Q: What makes this site difficult for a binder? The target is the beta-lactamase hydrolase-like protein phosphatase-like domain-containing protein from Gammaproteobacteria, possibly only one domain of it, and the starting design is a nanobody.
Target sequence: MAANVYVAGQIGEGDVDRIRQLGVQVLVCNRPDGEADQIPSTRMAELARAAGMEFVYLPMSNPDDTAAQAPVFKDILDKGGKVLAYCRTGRRSSALWQVATR
Starting nanobody: EVQLVESGGGLVQAGGSLRLFCAASGFTISKDYTAWLRQAPGKRREWVALIRASGSTKYADSVKDRFTISRDNAKNTVSLQMNSLKPEDTAIYFCARQGITHKPLWGQGTQVTVSS

A: The surface mixes two demands. Prolines, alanines and a valine form greasy, fairly flat patches that offer little to hydrogen bond, while several aspartates add negative charge around them. A binder has to cover the first and answer the second. All of this is modelled: no laboratory measurement supports the structures or the binding outcomes, which are computed predictions.

In the starting model, the nanobody's Lys58 and Arg52 form salt bridges with the target's Asp75, and its Arg45 pairs with the target's Asp64. Its Leu37, Trp47, Leu50 and Trp106 cover nonpolar surface, and its third loop, CDR3, reaches across the target's Ala68, Gln69 and Val72. Numbers run sequentially along each chain, so they are not standard antibody numbering.

Q: Start in CDR3. What does T101L do, swapping a small polar residue for a larger, greasy one?

A: The mutant is expected to be a weaker binder, so the starting design remains the running best. Thr101 only grazes the target's Tyr57, and Leu101 does no more. Nearby, the binder's framework Arg44 gains packing against the target's Pro63, which evidently doesn't compensate. The likely reason is that the added greasy bulk finds no nonpolar surface to cover.

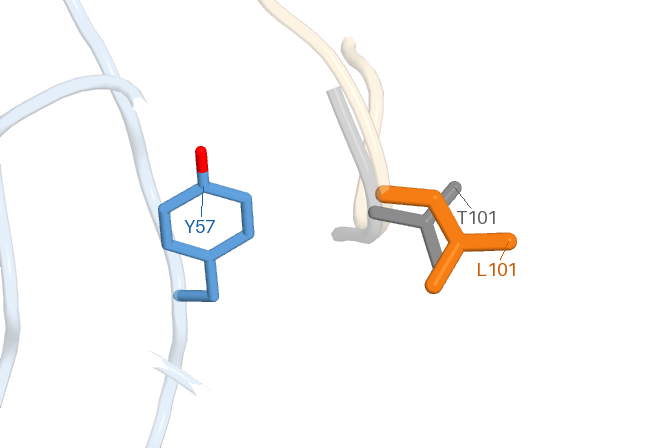
Close-up of T101L, with the old side chain in gray, the new one in orange and the target's Tyr57 in blue. Here and below, any dashes link polar atoms that lie close in one sampled model; the text counts only contacts that most of the models share.

Q: Three positions along the same loop, what about P104N?

A: The calculation strongly disfavors this replacement, and it is dropped. Pro104 nestles against the target's Asp65, Ala68 and Gln69. With Asn104 the model no longer settles on a trustworthy arrangement, so no new contacts can be read. Asparagine is polar, and probably a poor substitute for a compact nonpolar residue here.

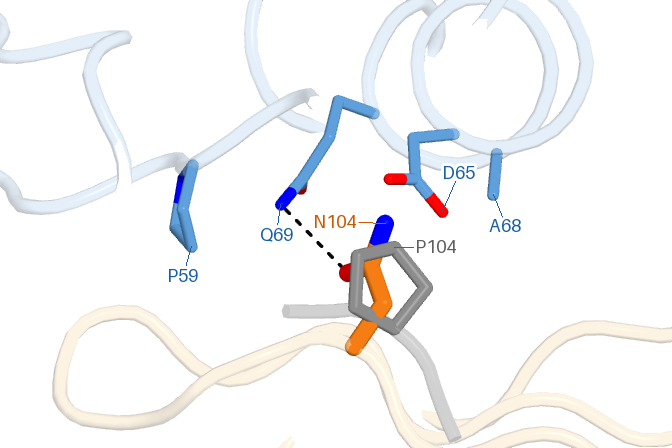
Close-up of P104N beside the target's Pro59, Asp65, Ala68 and Gln69.

Q: Move to CDR2. How does K58H fare?

A: It is expected to be a much weaker binder, and the starting design stays in place. The Lys58 side chain hydrogen bonds to the backbone of the target's Pro71 and forms a salt bridge with the target's Asp75. The His58 mutant has no reliable predicted pose. Histidine is shorter and mostly uncharged at neutral pH, so it probably answers the aspartate poorly.

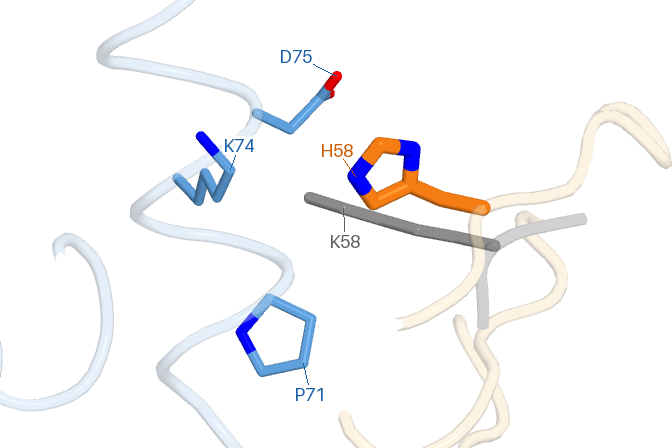
Close-up of K58H beside the target's Pro71, Lys74 and Asp75.

Q: In CDR1, Y33F removes a single hydroxyl group. Does that matter?

A: Apparently so: the mutant is disfavored by the calculation and is not kept. Tyr33 packs on the target's Val72 and hydrogen bonds to the target's Asp75. Phe33 keeps the packing but loses the hydrogen bond, while the binder's Arg44 picks up contact with the target's Pro63. The lost polar contact is the likeliest cause.

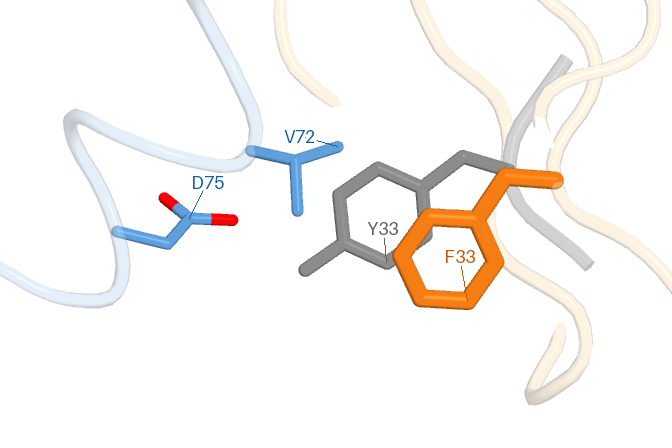
Close-up of Y33F beside the target's Val72 and Asp75.

Q: Back in CDR3, what if Q98G strips away a whole side chain?

A: This mutant is expected to be a stronger binder and becomes the running best. The Gln98 side chain packs on the target's Ala68 and Val72 and hydrogen bonds to the backbone of Ala68. Gly98 gives all that up, keeping only a light touch on the target's Gln69. Meanwhile the binder's Tyr33 gains hydrogen bonds to the backbone of Ala68 and to Gln69. Those new bonds may repay the loss, though the contacts alone do not prove it.

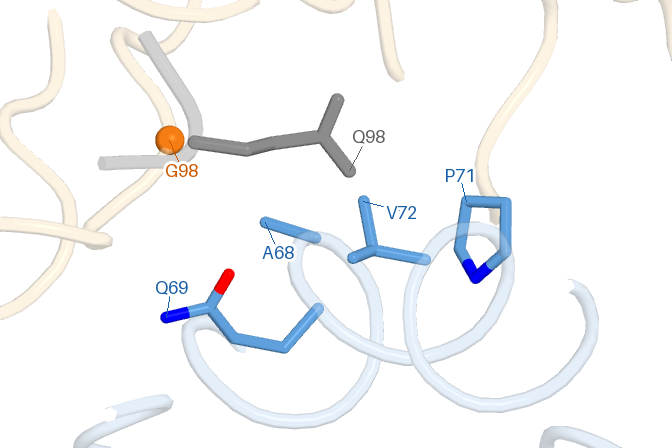
Close-up of Q98G beside the target's Ala68, Gln69, Pro71 and Val72.

Q: With Gly98 in place, the next residue is also a glycine. What does G99S do?

A: It is expected to be a weaker binder, so Gly99 stays. The backbone at this position hydrogen bonds to the target's Gln69, and that bond survives in the serine mutant. The listed contacts therefore do not explain the drop.

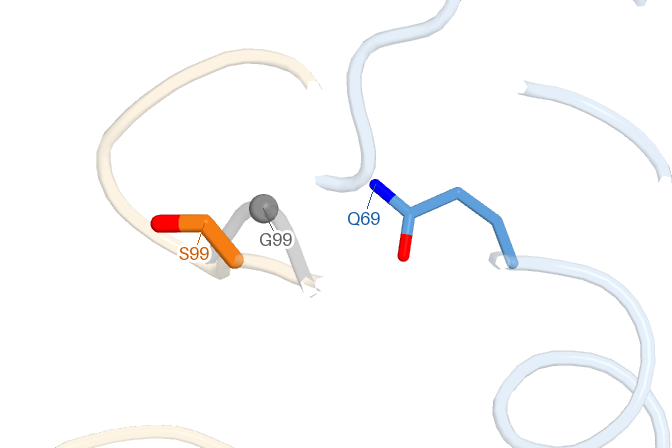
Close-up of G99S beside the target's Gln69.

Q: Further along CDR3, how does K103P compare with the running best?

A: The calculation disfavors it, and Lys103 is retained. Both the lysine and the proline pack on the target's Pro32 and Pro59, so the contacts look unchanged. The replacement does remove a positive charge from a binder facing an acidic surface, which may contribute, but the model shows no specific lost partner.

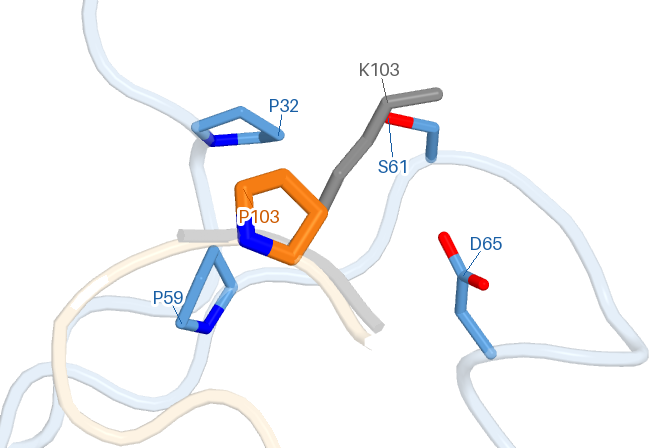
Close-up of K103P beside the target's Pro32, Pro59, Ser61 and Asp65.

Q: Position 104 again, this time with a long, positively charged side chain: P104R?

A: It is expected to be a much weaker binder, and the running best is unchanged. Pro104 still packs on the target's Asp65, Ala68 and Gln69, whereas the Arg104 mutant gives no dependable pose. A positive charge might have been drawn to Asp65, but that possible attraction evidently doesn't make up for losing the compact nonpolar proline.

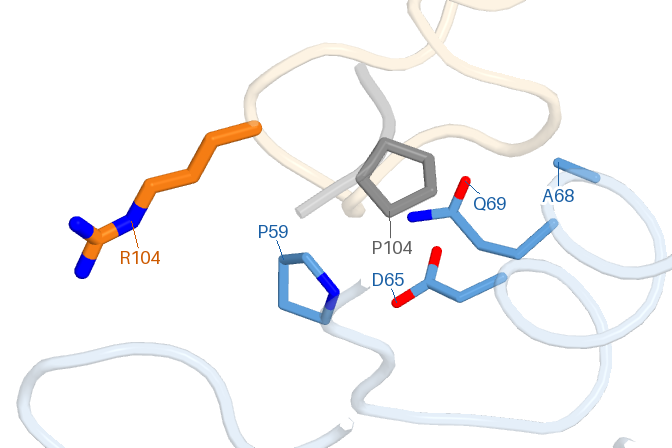
Close-up of P104R, laid onto the earlier design's pose, beside the target's Pro59, Asp65, Ala68 and Gln69.

Q: What about a gentle change in CDR2, L50I?

A: The calculation sees practically no difference, so the replacement is not carried forward. Leu50 packs on the target's Pro71, and Ile50 does the same. The two side chains are equally greasy and nearly the same size, which fits the flat result.

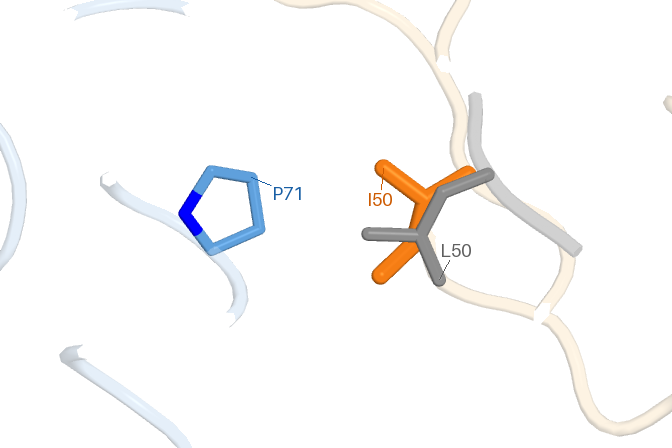
Close-up of L50I beside the target's Pro71.

Q: Now three at once, one in CDR2 and two in CDR3: K58F + G99I + P104D?

A: Together they are strongly disfavored, and all three are discarded. The running best has Lys58 bonded to the target's Pro71 backbone and Asp75, the Gly99 backbone bonded to Gln69, and Pro104 packed on Asp65, Ala68 and Gln69. The triple mutant has no credible pose in which to trace any of these. The blame cannot be divided, although other single replacements at 58 and 104 are also strongly disfavored.

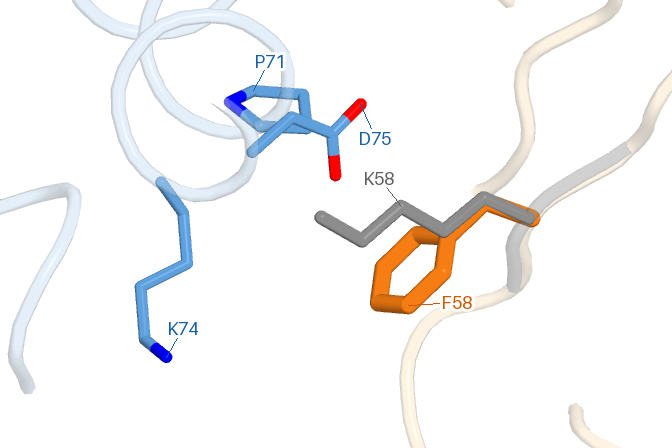
Close-up of K58F from the triple mutant, laid onto the earlier design's pose, beside the target's Pro71, Lys74 and Asp75.

Q: And another trio, K58R + I100P + T101G?

A: This mutant is expected to be a stronger binder, and all three replacements enter the running best. Arg58 keeps the salt bridge to the target's Asp75 and adds one to Asp78, though it also lies close to the target's Lys74, a like charge. Pro100 packs on the target's Val56 and Val72, where Ile100 only brushed Tyr57. Gly101 forms a backbone-to-backbone hydrogen bond with Tyr57. The binder's Tyr33 loses its bonds to Ala68 and Gln69. The new contacts plausibly outweigh that loss, but nothing here separates the three contributions.

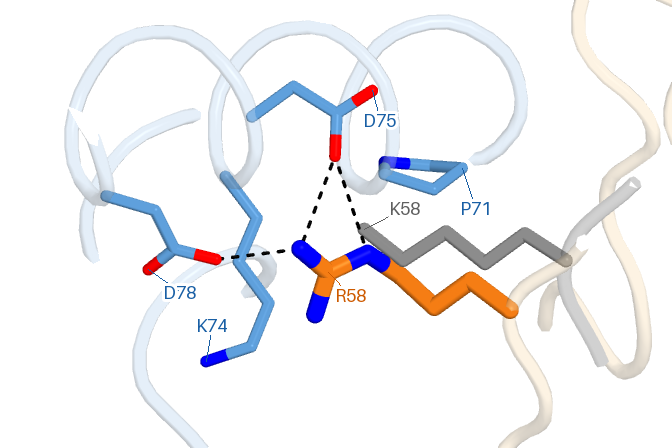
Close-up of K58R from the triple mutant beside the target's Pro71, Lys74, Asp75 and Asp78.

Q: Position 98 now holds glycine. What does G98T do?

A: It is favored by the calculation and becomes the running best. Gly98 merely touches the target's Gln69. The Thr98 side chain packs on Ala68 and hydrogen bonds both to the Ala68 backbone and to Gln69. A small side chain seems able to use this spot, whether through its packing, its hydrogen bonds or both.

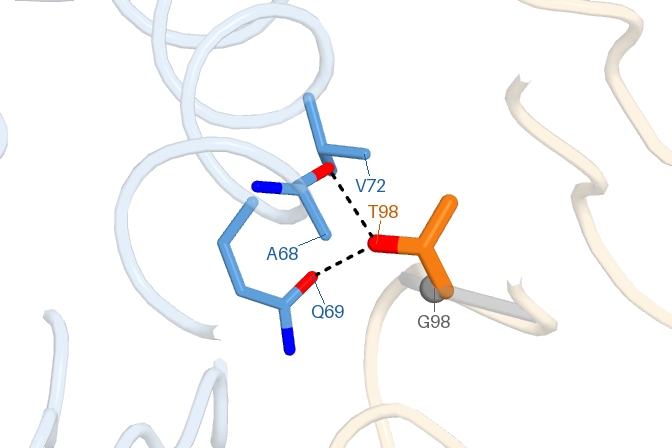
Close-up of G98T beside the target's Ala68, Gln69 and Val72.

Q: Next door, does G99M gain anything from a long, flexible, greasy side chain?

A: No, it is expected to be a weaker binder, and Gly99 stays. The glycine's backbone hydrogen bond to the target's Gln69 disappears, and Met99 makes only faint contact with Leu58 and Gln69. The bulkier side chain probably costs that bond without earning real packing in return.

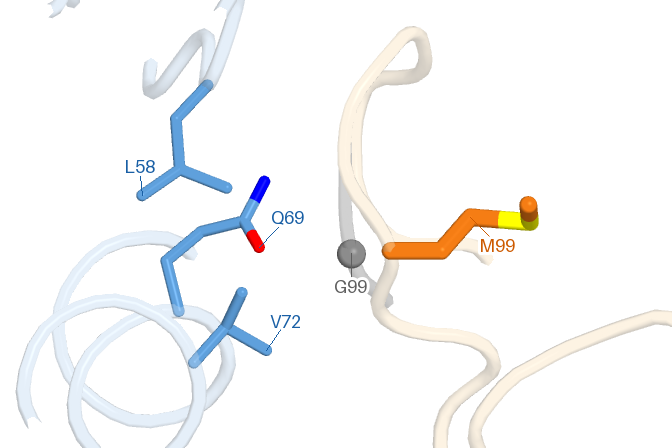
Close-up of G99M beside the target's Leu58, Gln69 and Val72.

Q: L50S puts a small polar residue in CDR2. How does it rank?

A: About level with the running best, which is kept. Leu50 packs on the target's Pro71, and Ser50 hardly reaches it. Around it, the binder's Tyr33 gains a hydrogen bond to Asp75, while Arg58 loses its packing on Pro71 and Lys74, and Thr98 loses its bond to the Ala68 backbone. The new bond may offset the losses, but that balance is only an inference.

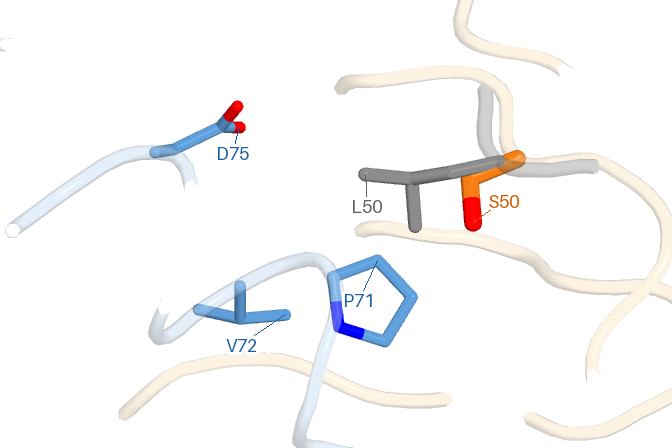
Close-up of L50S beside the target's Pro71, Val72 and Asp75.

Q: T98A keeps a small side chain but removes its hydroxyl. What then?

A: The prediction barely moves, and Thr98 remains. Ala98 still packs on the target's Ala68, but the hydrogen bonds to the Ala68 backbone and to Gln69 are gone. Those bonds therefore seem to carry little weight in the prediction.

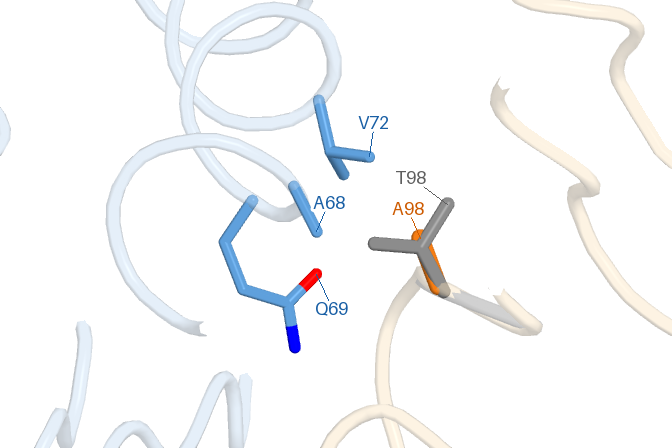
Close-up of T98A beside the target's Ala68, Gln69 and Val72.

Q: And Y33R, which puts a positive charge in CDR1?

A: It comes out roughly even, so Tyr33 is kept. Both residues pack on the target's Val72, and Arg33 adds a salt bridge with Asp75. Elsewhere, the binder's Arg58 loses its packing on Pro71, and Thr98 loses both of its hydrogen bonds. The gain in charge pairing is probably cancelled by those losses.

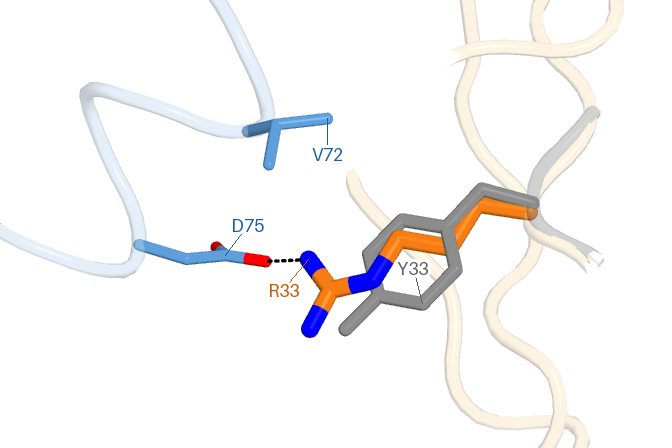
Close-up of Y33R beside the target's Val72 and Asp75.

Q: Which design stands as the overall best, and what separates it from the start?

A: It is the G98T mutant, which carries four differences from the start: Arg58, Thr98, Pro100 and Gly101. It is expected to be a far stronger binder than the starting nanobody, and its interface is modelled with confidence.
Final nanobody: EVQLVESGGGLVQAGGSLRLFCAASGFTISKDYTAWLRQAPGKRREWVALIRASGSTRYADSVKDRFTISRDNAKNTVSLQMNSLKPEDTAIYFCARTGPGHKPLWGQGTQVTVSS

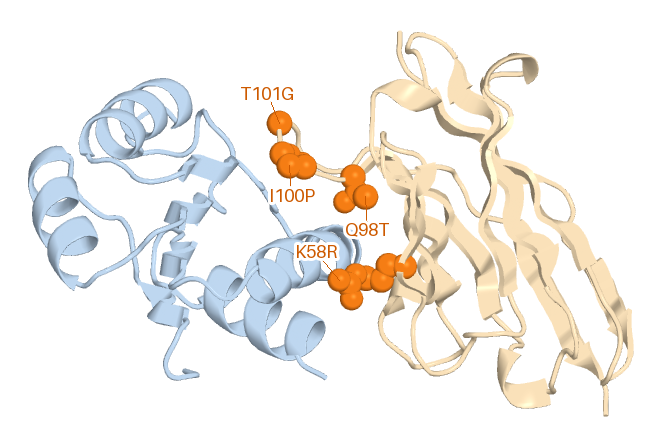
The whole final complex, with the target in pale blue, the binder in pale orange and the side chains that differ from the start as orange spheres.

Q: So what does this target want from a binder?

A: The predictions favor a long, positively charged side chain at binder position 58, facing the target's Asp75 and Asp78. Lysine serves and histidine fails; arginine arrives in a favored trio, so its own share is unknown. Position 104 calls for proline against Asp65, Ala68 and Gln69: asparagine and arginine are each strongly disfavored, and aspartate fails as part of a trio.

At 98, small side chains suit the site. Glycine improves on glutamine, threonine improves on glycine, and alanine does about as well as threonine. Position 99 is best left as glycine, since serine and methionine both weaken the prediction, serine for reasons the contacts don't show. Lysine is preferred to proline at 103.

Position 33 depends on its surroundings. Losing the tyrosine hydroxyl hurts in the starting design, yet arginine matches tyrosine in the final one. Position 50 is tolerant, with leucine, isoleucine and serine nearly equal. Pro100 and Gly101 are favored only as part of their trio, while leucine at 101 is disfavored in the starting design.

Around these, the binder's Arg45 and Arg52 pair with Asp64 and Asp75, and its Leu37, Trp47 and Trp106 cover nonpolar surface. None of those five is varied, so their importance is inferred from contacts alone. The main things to avoid are giving up the positive charge at 58, replacing the proline at 104, and adding bulk at 99.